Student: The target is a universal stress protein from Streptomycetaceae. Its site combines a strand edge, whose backbone needs hydrogen-bond partners, with nonpolar side chains scattered among charged ones. How does a 76-residue minibinder suit such mixed chemistry?

Target: MIVAVGHADLTVPTLELLENELKERLGRLPDGVGGLVRAGAGVPVAFGRAVRAAGRKLVVLLPTQRCVPAILPEPDRSAAAELLMLAELVRLLGFDPADRDARIGADERLVAAGRRVLAVWDGSPTDGTDATAHLVAYARARGIPVEVIWPKGAARESRPALAT

Starting binder: SMALWIVYRVVLIFDDGSKIPTFYLPDPNTDDTDEELKQKMKDYLKDQIGENAEEKKGKLVDVEVDISLEEVEDDL

Predicted structure:
Amino acid sequence: MIVAVGHADLTVPTLELLENELKERLGRLPDGVGGLVRAGAGVPVAFGRAVRAAGRKLVVLLPTQRCVPAILPEPDRSAAAELLMLAELVRLLGFDPADRDARIGADERLVAAGRRVLAVWDGSPTDGTDATAHLVAYARARGIPVEVIWPKGAARESRPALAT
Amino acid sequence: SMALWIVYRVVLIFDDGSKIPTFYLPDPNTDDTDEELKQKMKDYLKDQIGENAEEKKGKLVDVEVDISLEEVEDDL
Repeated sequence: MIVAVGHADLTVPTLELLENELKERLGRLPDGVGGLVRAGAGVPVAFGRAVRAAGRKLVVLLPTQRCVPAILPEPDRSAAAELLMLAELVRLLGFDPADRDARIGADERLVAAGRRVLAVWDGSPTDGTDATAHLVAYARARGIPVEVIWPKGAARESRPALAT
Repeated sequence: SMALWIVYRVVLIFDDGSKIPTFYLPDPNTDDTDEELKQKMKDYLKDQIGENAEEKKGKLVDVEVDISLEEVEDDL
């Protein structure tokens, strides 16, 4: 299976560009290769749409608490609803979706389970809210192939003027 | 490797008569009965999807959940 990871703060035009770029990349994969992604806004939704548009199986990871799916943090709830309607299979894993380190650990498990990674990554280092660079390094250290995607015109949300 | 899992066979039913089937692989560590698990899953899906799907799909009117034992790849 192929796993998608990427920045959470992509602009809306970038997400639209990505859906087509991801579909093209998915079209080159061998028959029977499905997509795997943790439920979330941004890259996961664009990937889920692209996987289904390419006629491929989508597997979505949801967090569980007490053996049922957990409610995601507010920014991701609408994205989760869409991904659940796109998925042919939903995998459940026990982790706190509000905990950044738990989300990174879940993504590491997806990367380790997948044989390939598509990373939507501008080449920036890991920071307090973004772990894309870490997940790329995690995959490469384990011999898992990573394809980096940053199409022309791609952008992250403008950084607001720093509050002091 | 393949392993036997308890899975939810889920069908989402919308007001236009359309149906979306999905399989859910639950956490295998549960003390709930099959009926308790079905009801928890129905309640979750009505809450998670019904509130957030109306713009994209229409109104969710029902959720069917059945429990079965299936062989799936144990890779997580």

Tutor: The binder pairs its second strand with that edge and lays its helix alongside. Each step compares a variant with the working design, the best so far. Nothing here is assayed: structures and binding outcomes alike are computed.

Student: Binder Leu25, in the second strand, touches target Leu89 and Arg91 and makes backbone hydrogen bonds to Val90 and Leu92. Suppose Leu25→Val is introduced. What happens to binding?

Tutor: Little change is predicted. Valine keeps those contacts, though binder Tyr44 leaves target Leu62. The shorter side chain apparently suffices, but with no gain, leucine stays.

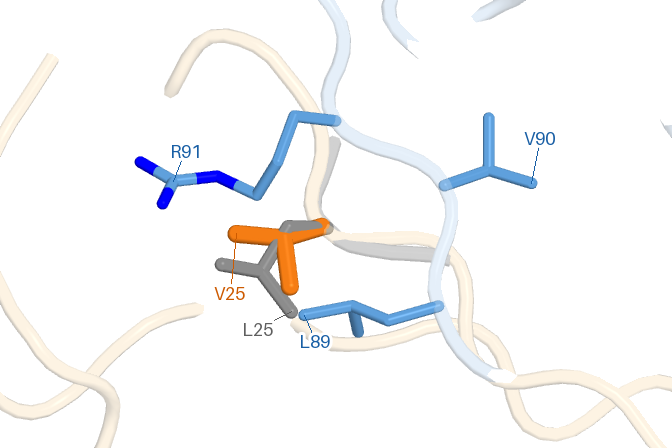
Leu25→Val, with the old side chain gray, the new one orange, and target Leu89, Val90 and Arg91 blue. Each close-up shows one of several predicted models, with close polar atoms joined by dashes; the discussion ignores those that don't recur across predictions.

Student: Binder Glu73, in the third strand, only grazes target Arg91. Which binds more tightly, Glu73→Asp or the working design?

Tutor: Neither, in the predictions. Aspartate has no steady target contact. Binder Thr22 gains target Glu88, while binder Asp75 loses its salt bridge to Arg91. Position 73 seems peripheral.

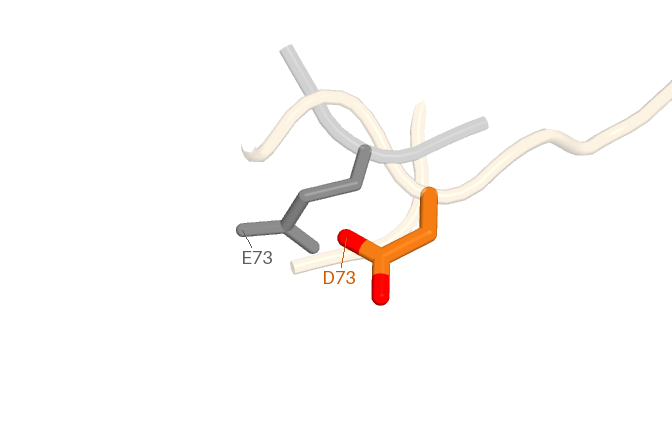
Glu73→Asp, with no target residue near enough to draw.

Student: Back to binder Leu25, against target Leu89 and Arg91. Is binding lower or higher after Leu25→Met?

Tutor: Essentially the same, as modelled. Methionine loses Leu89 but keeps Arg91 and the backbone bonds, and binder Asn52 gains a hydrogen bond to target Ser78. Touching Leu89 looks dispensable.

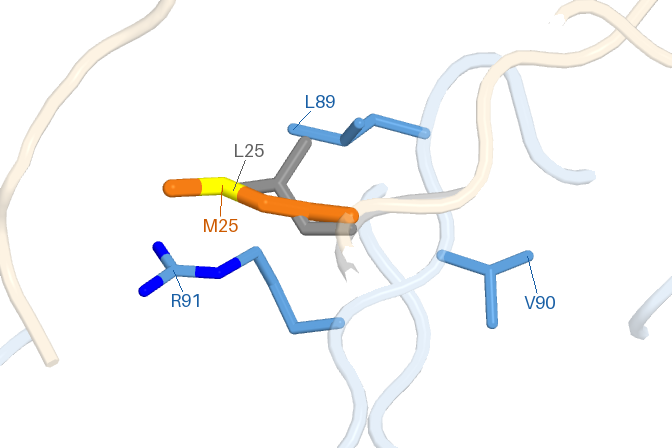
Leu25→Met beside target Leu89, Val90 and Arg91.

Student: How should Leu25→Tyr, placing a ring by the same target residues, be ranked?

Tutor: Level with the working design in predicted binding. Tyrosine repeats leucine's contacts, so its extra bulk seems to fit without finding a new partner.

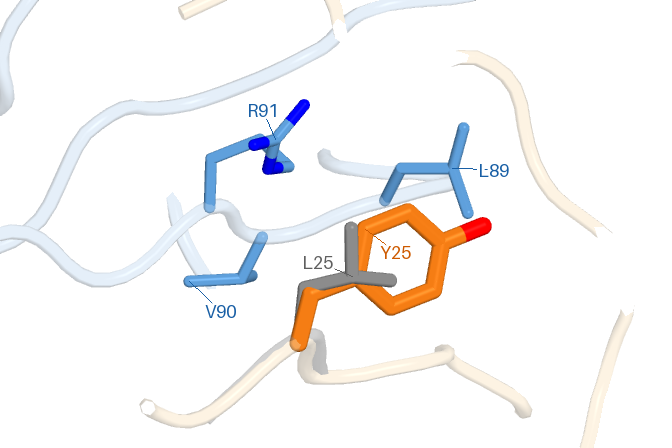
Leu25→Tyr beside target Leu89, Val90 and Arg91.

Student: And how would you describe the impact of Leu25→Phe, the ring without the hydroxyl?

Tutor: Negligible, by prediction. Phenylalanine meets target Leu89 and Arg91, keeping the backbone bond to Val90 but not Leu92. Binder Thr22 picks up target Glu88. The position appears tolerant.

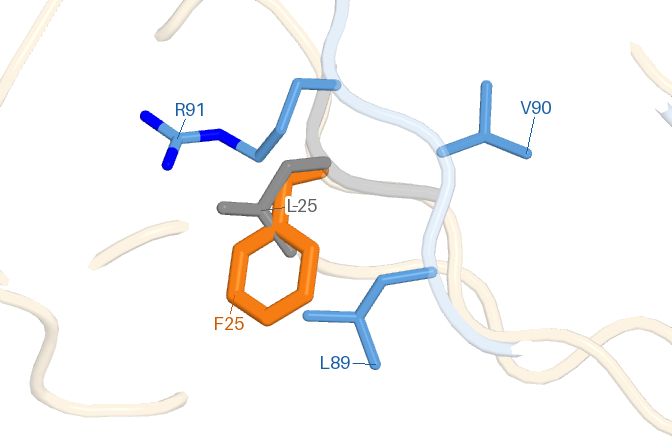
Leu25→Phe beside target Leu89, Val90 and Arg91.

Student: Binder Phe14, in the first strand, rests on target Met85. What would Phe14→Ile do?

Tutor: Little change in binding is expected. Isoleucine still meets Met85. Among other shifts, binder Leu12 gains Met85 as binder Ala53 loses it, and binder Lys56 loses its salt bridge to target Glu82. These may cancel out.

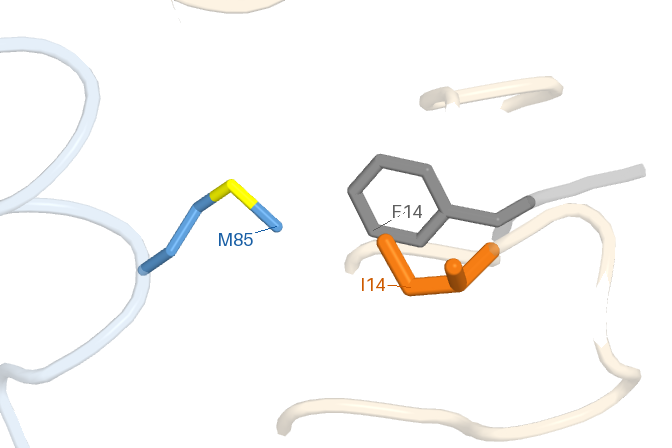
Phe14→Ile beside target Met85.

Student: Binder Phe23, in the second strand, pairs its backbone with target Glu88 and Val90. Does Phe23→Asn or the working design bind more tightly?

Tutor: They are predicted to be equivalent. The pairing survives, presumably because it needs no ring. Binder Asp27 gains a hydrogen bond to target Thr64, while binder Tyr24 loses target Leu84.

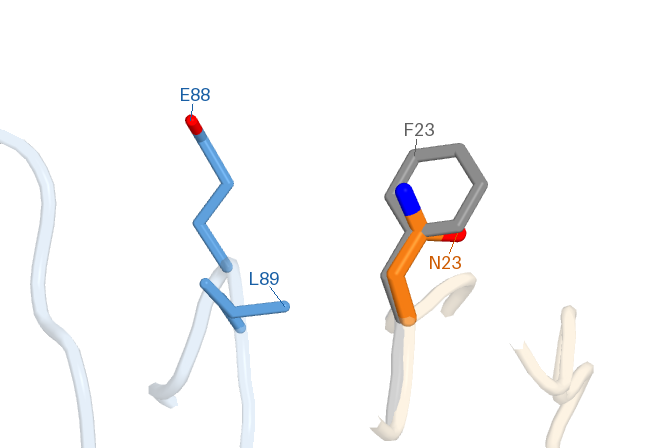
Phe23→Asn near target Glu88 and Leu89.

Student: Binder Asn52, on the helix, touches target Ser78. Is binding lower or higher after Asn52→Phe?

Tutor: Predicted binding is higher, and this becomes the working design. The ring lies against target Ala81, Glu82 and Met85, probably covering nonpolar helix surface that suits a small polar amide poorly. Binder Lys56 loses its salt bridge to Glu82, but also moves clear of the like-charged target Arg49.

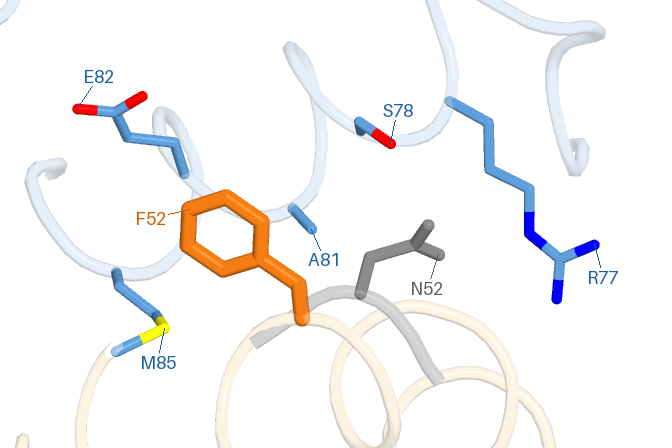
Asn52→Phe with target Arg77, Ser78, Ala81, Glu82 and Met85.

Student: Binder Trp5, in the first strand, has no lasting target contact. Where does Trp5→Leu rank?

Tutor: Level with the new working design, as computed. Leucine makes no steady contact either, which probably explains the tie.

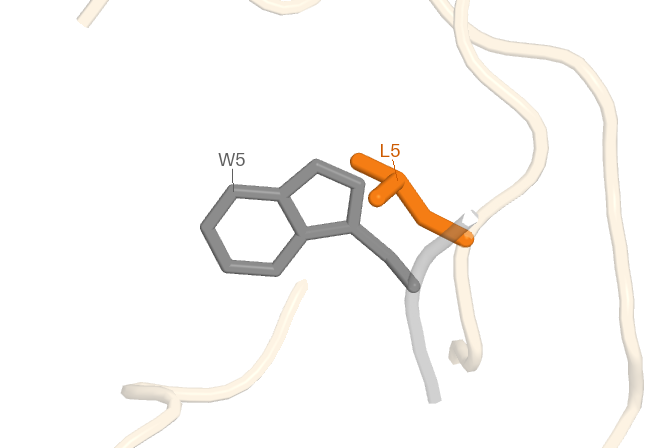
Trp5→Leu, with no target residue near enough to draw.

Student: Binder Pro26, in the second strand, just brushes target Leu92. What is the impact of Pro26→Val?

Tutor: Positive, with a large predicted gain, so Val26 joins Phe52 in the working design. Valine nestles against target Thr64, Cys67 and Leu92. Binder Ile6 now reaches Cys67 and binder Tyr24 reaches Leu92, although the binder helix loses contacts at target Leu62 and Arg77. Proline lacks a backbone NH and fits strands poorly, so a beta-branched residue plausibly steadies the strand while filling the space beside it.

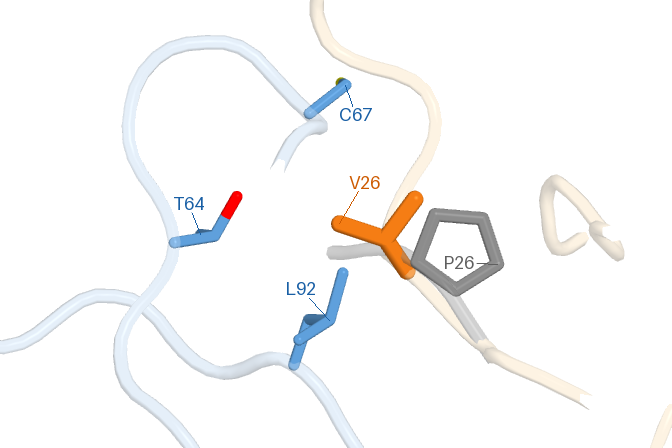
Pro26→Val with target Thr64, Cys67 and Leu92.

Student: Binder Phe23 still pairs with target Glu88 and Val90. Suppose Phe23→Tyr is introduced?

Tutor: Predicted binding hardly moves. The backbone bonds persist, and the hydroxyl seems to add nothing. Binder Asp47 loses a salt bridge to target Arg77.

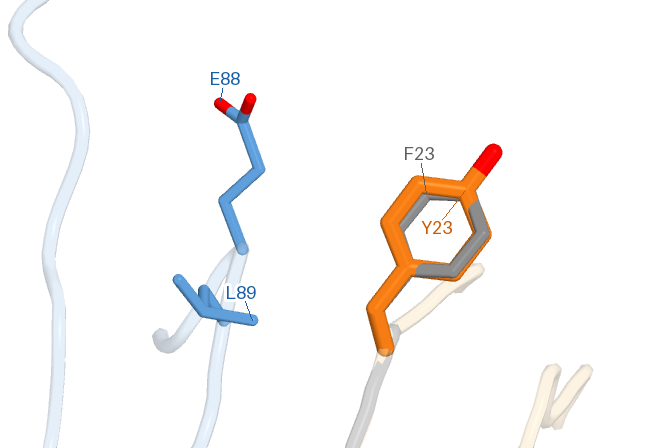
Phe23→Tyr near target Glu88 and Leu89.

Student: Next door, binder Tyr24 sits among target Pro69, Leu84, Val90 and Leu92. Which binds more tightly, Tyr24→Phe or the working design?

Tutor: Neither, as modelled. Phenylalanine keeps all those partners, suggesting that the ring does the work in this nonpolar cluster. The salt bridge from binder Asp47 again drops out.

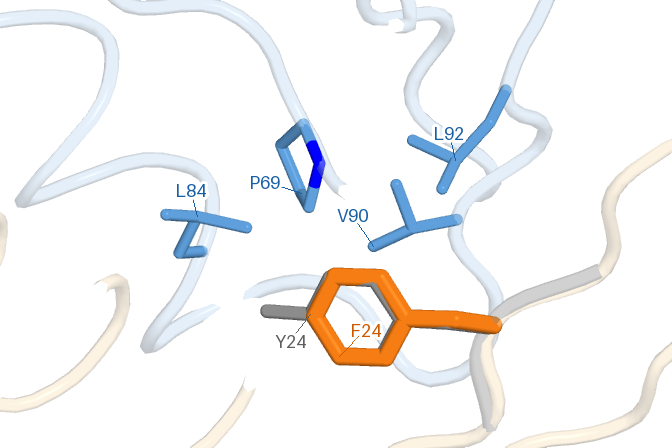
Tyr24→Phe among target Pro69, Leu84, Val90 and Leu92.

Student: Binder Leu25 still lies against target Leu89 and Arg91. Does Leu25→Ile lower or raise binding?

Tutor: It is predicted to stay much the same. Isoleucine preserves the packing and backbone bonds, and binder Thr22 gains target Glu88. Where this side chain branches seems unimportant.

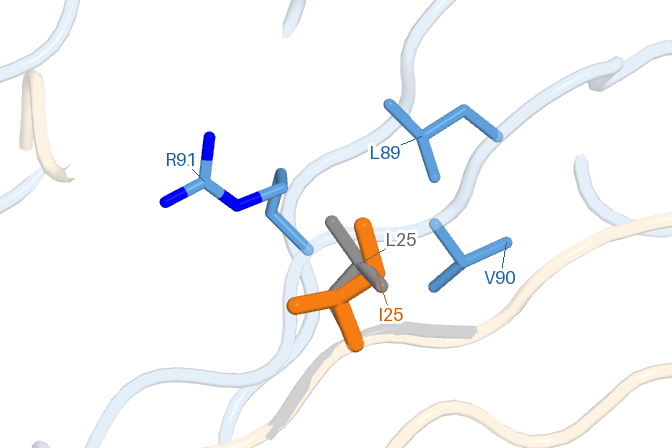
Leu25→Ile beside target Leu89, Val90 and Arg91.

Student: Binder Thr30, in a loop, touches target Cys67. How does Thr30→Ser rank?

Tutor: Alongside the working design in the predictions. Serine also touches Cys67, so threonine's methyl group appears unnecessary.

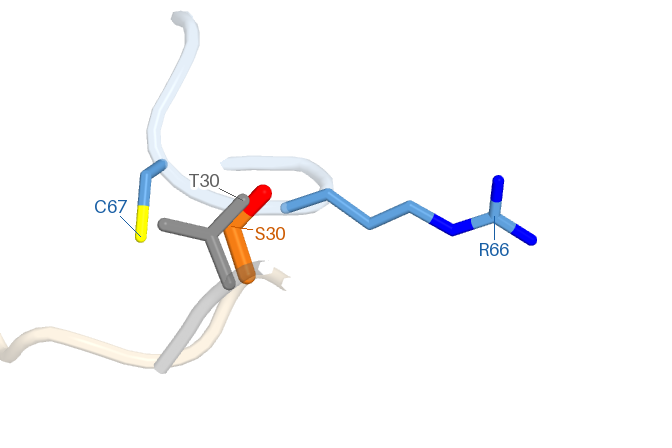
Thr30→Ser near target Arg66 and Cys67.

Student: Binder Asp75, in the tail, forms a salt bridge with target Arg91. What impact does Asp75→Gln have?

Tutor: A negligible one is expected. Neutral glutamine gives up the bridge and only skims target Ala113. Binder Trp5 gains Arg91, while the binder helix loses contacts with target Ile71 and Arg77. Competition from water may make the tail's charge pair worth little.

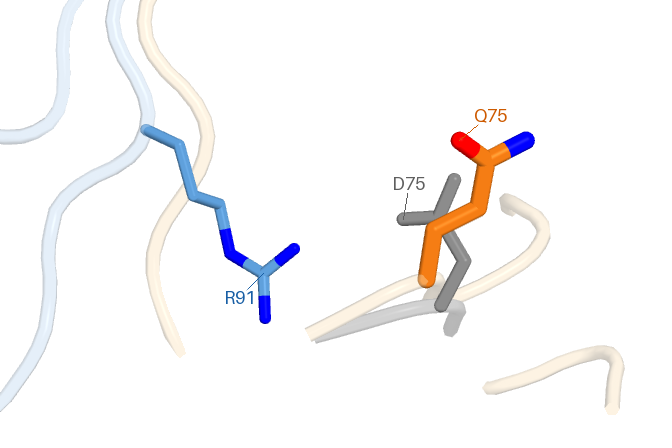
Asp75→Gln near target Arg91.

Student: Binder Lys40, on the helix, scarcely reaches target Val68. What would happen with Lys40→Trp?

Tutor: Little change in predicted binding. Tryptophan leans on target Arg66 and Val68, and binder Asp32 gains a salt bridge to Arg66. The contacts don't explain why this brings no benefit.

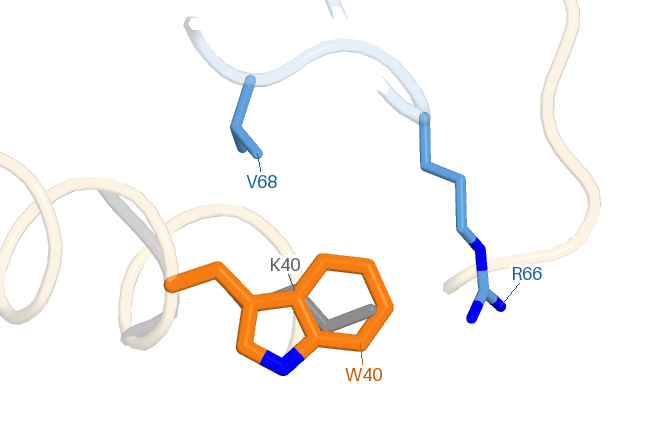
Lys40→Trp beside target Arg66 and Val68.

Student: Binder Val26 contacts target Thr64, Cys67 and Leu92. Compare Val26→Thr with the working design: which binds more tightly?

Tutor: They look equivalent in the predictions. Threonine keeps Cys67 and Leu92 but loses Thr64, and binder Ile6 leaves Cys67. It shares valine's beta-branched shape, which may matter more than being wholly nonpolar. Valine stays.

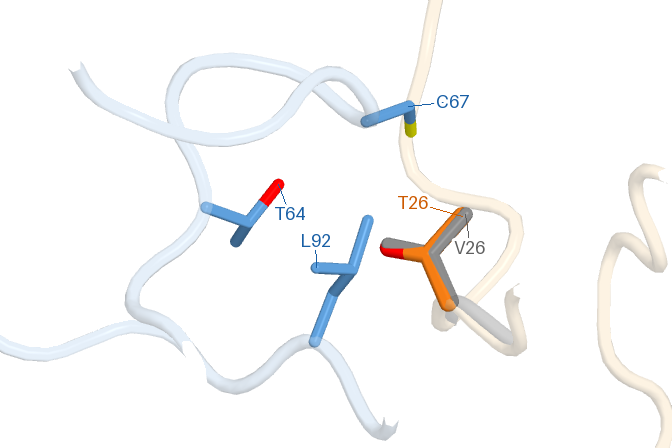
Val26→Thr with target Thr64, Cys67 and Leu92.

Student: Return to binder Phe23, backbone-bonded to target Glu88 and Val90. Is binding lower or higher after Phe23→Ser?

Tutor: Neither, by prediction. Even little serine keeps the pairing, which again points to the backbone as this position's contribution.

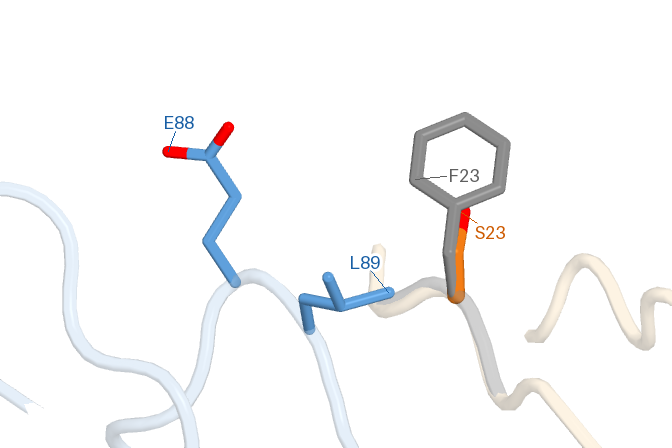
Phe23→Ser near target Glu88 and Leu89.

Student: Binder Asp27, in a loop, lightly touches target Cys67 and Leu92. Where should Asp27→Thr rank?

Tutor: Level with the working design in computed binding. Threonine only grazes Cys67, so neither residue seems engaged enough to matter.

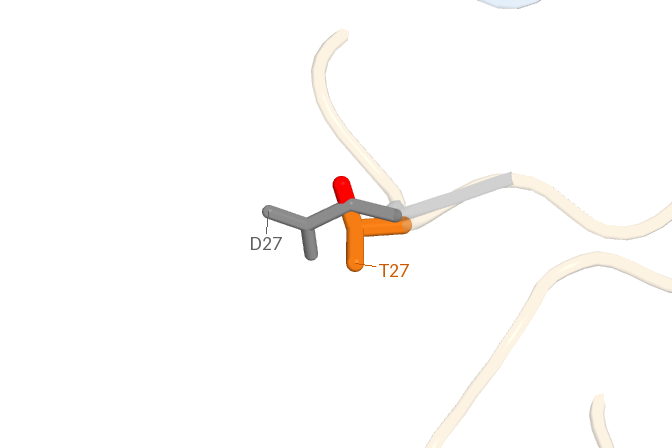
Asp27→Thr, with no target residue near enough to draw.

Student: Which design ranks best overall?

Tutor: Pro26→Val/Asn52→Phe, predicted to bind far better than the start, with a confidently modelled interface.

Its sequence: SMALWIVYRVVLIFDDGSKIPTFYLVDPNTDDTDEELKQKMKDYLKDQIGEFAEEKKGKLVDVEVDISLEEVEDDL

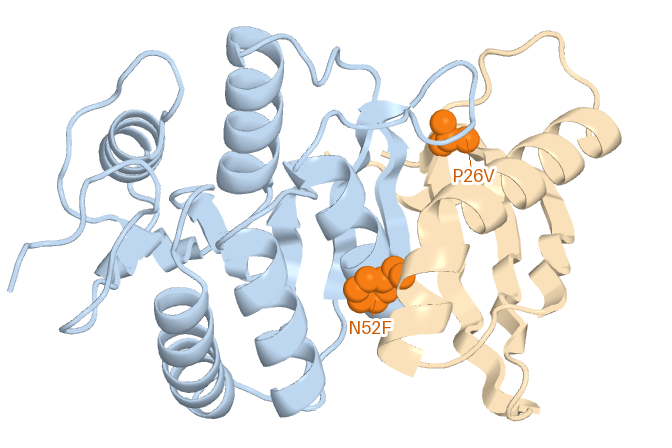
The final complex, with the target pale blue, the binder pale orange, and the Pro26→Val/Asn52→Phe side chains as orange spheres.

Student: So what does this target want from a binder?

Tutor: The predictions favor a paired strand with nonpolar packing beside it. Binder positions 23 and 25 supply backbone bonds to target Glu88, Val90 and Leu92. Position 23 accepts aromatic or small polar side chains, and 25 accepts varied hydrophobic ones. An aromatic ring at 24, with or without a hydroxyl, covers target Pro69, Leu84, Val90 and Leu92.

The clearest preferences are a beta-branched residue at binder position 26, valine or threonine, against target Cys67 and Leu92, and phenylalanine at binder position 52, over target Ala81 and Met85. The predictions argue against proline at 26 and asparagine at 52, and give little reason to rely on peripheral salt bridges or on extra bulk at binder positions 25 and 40.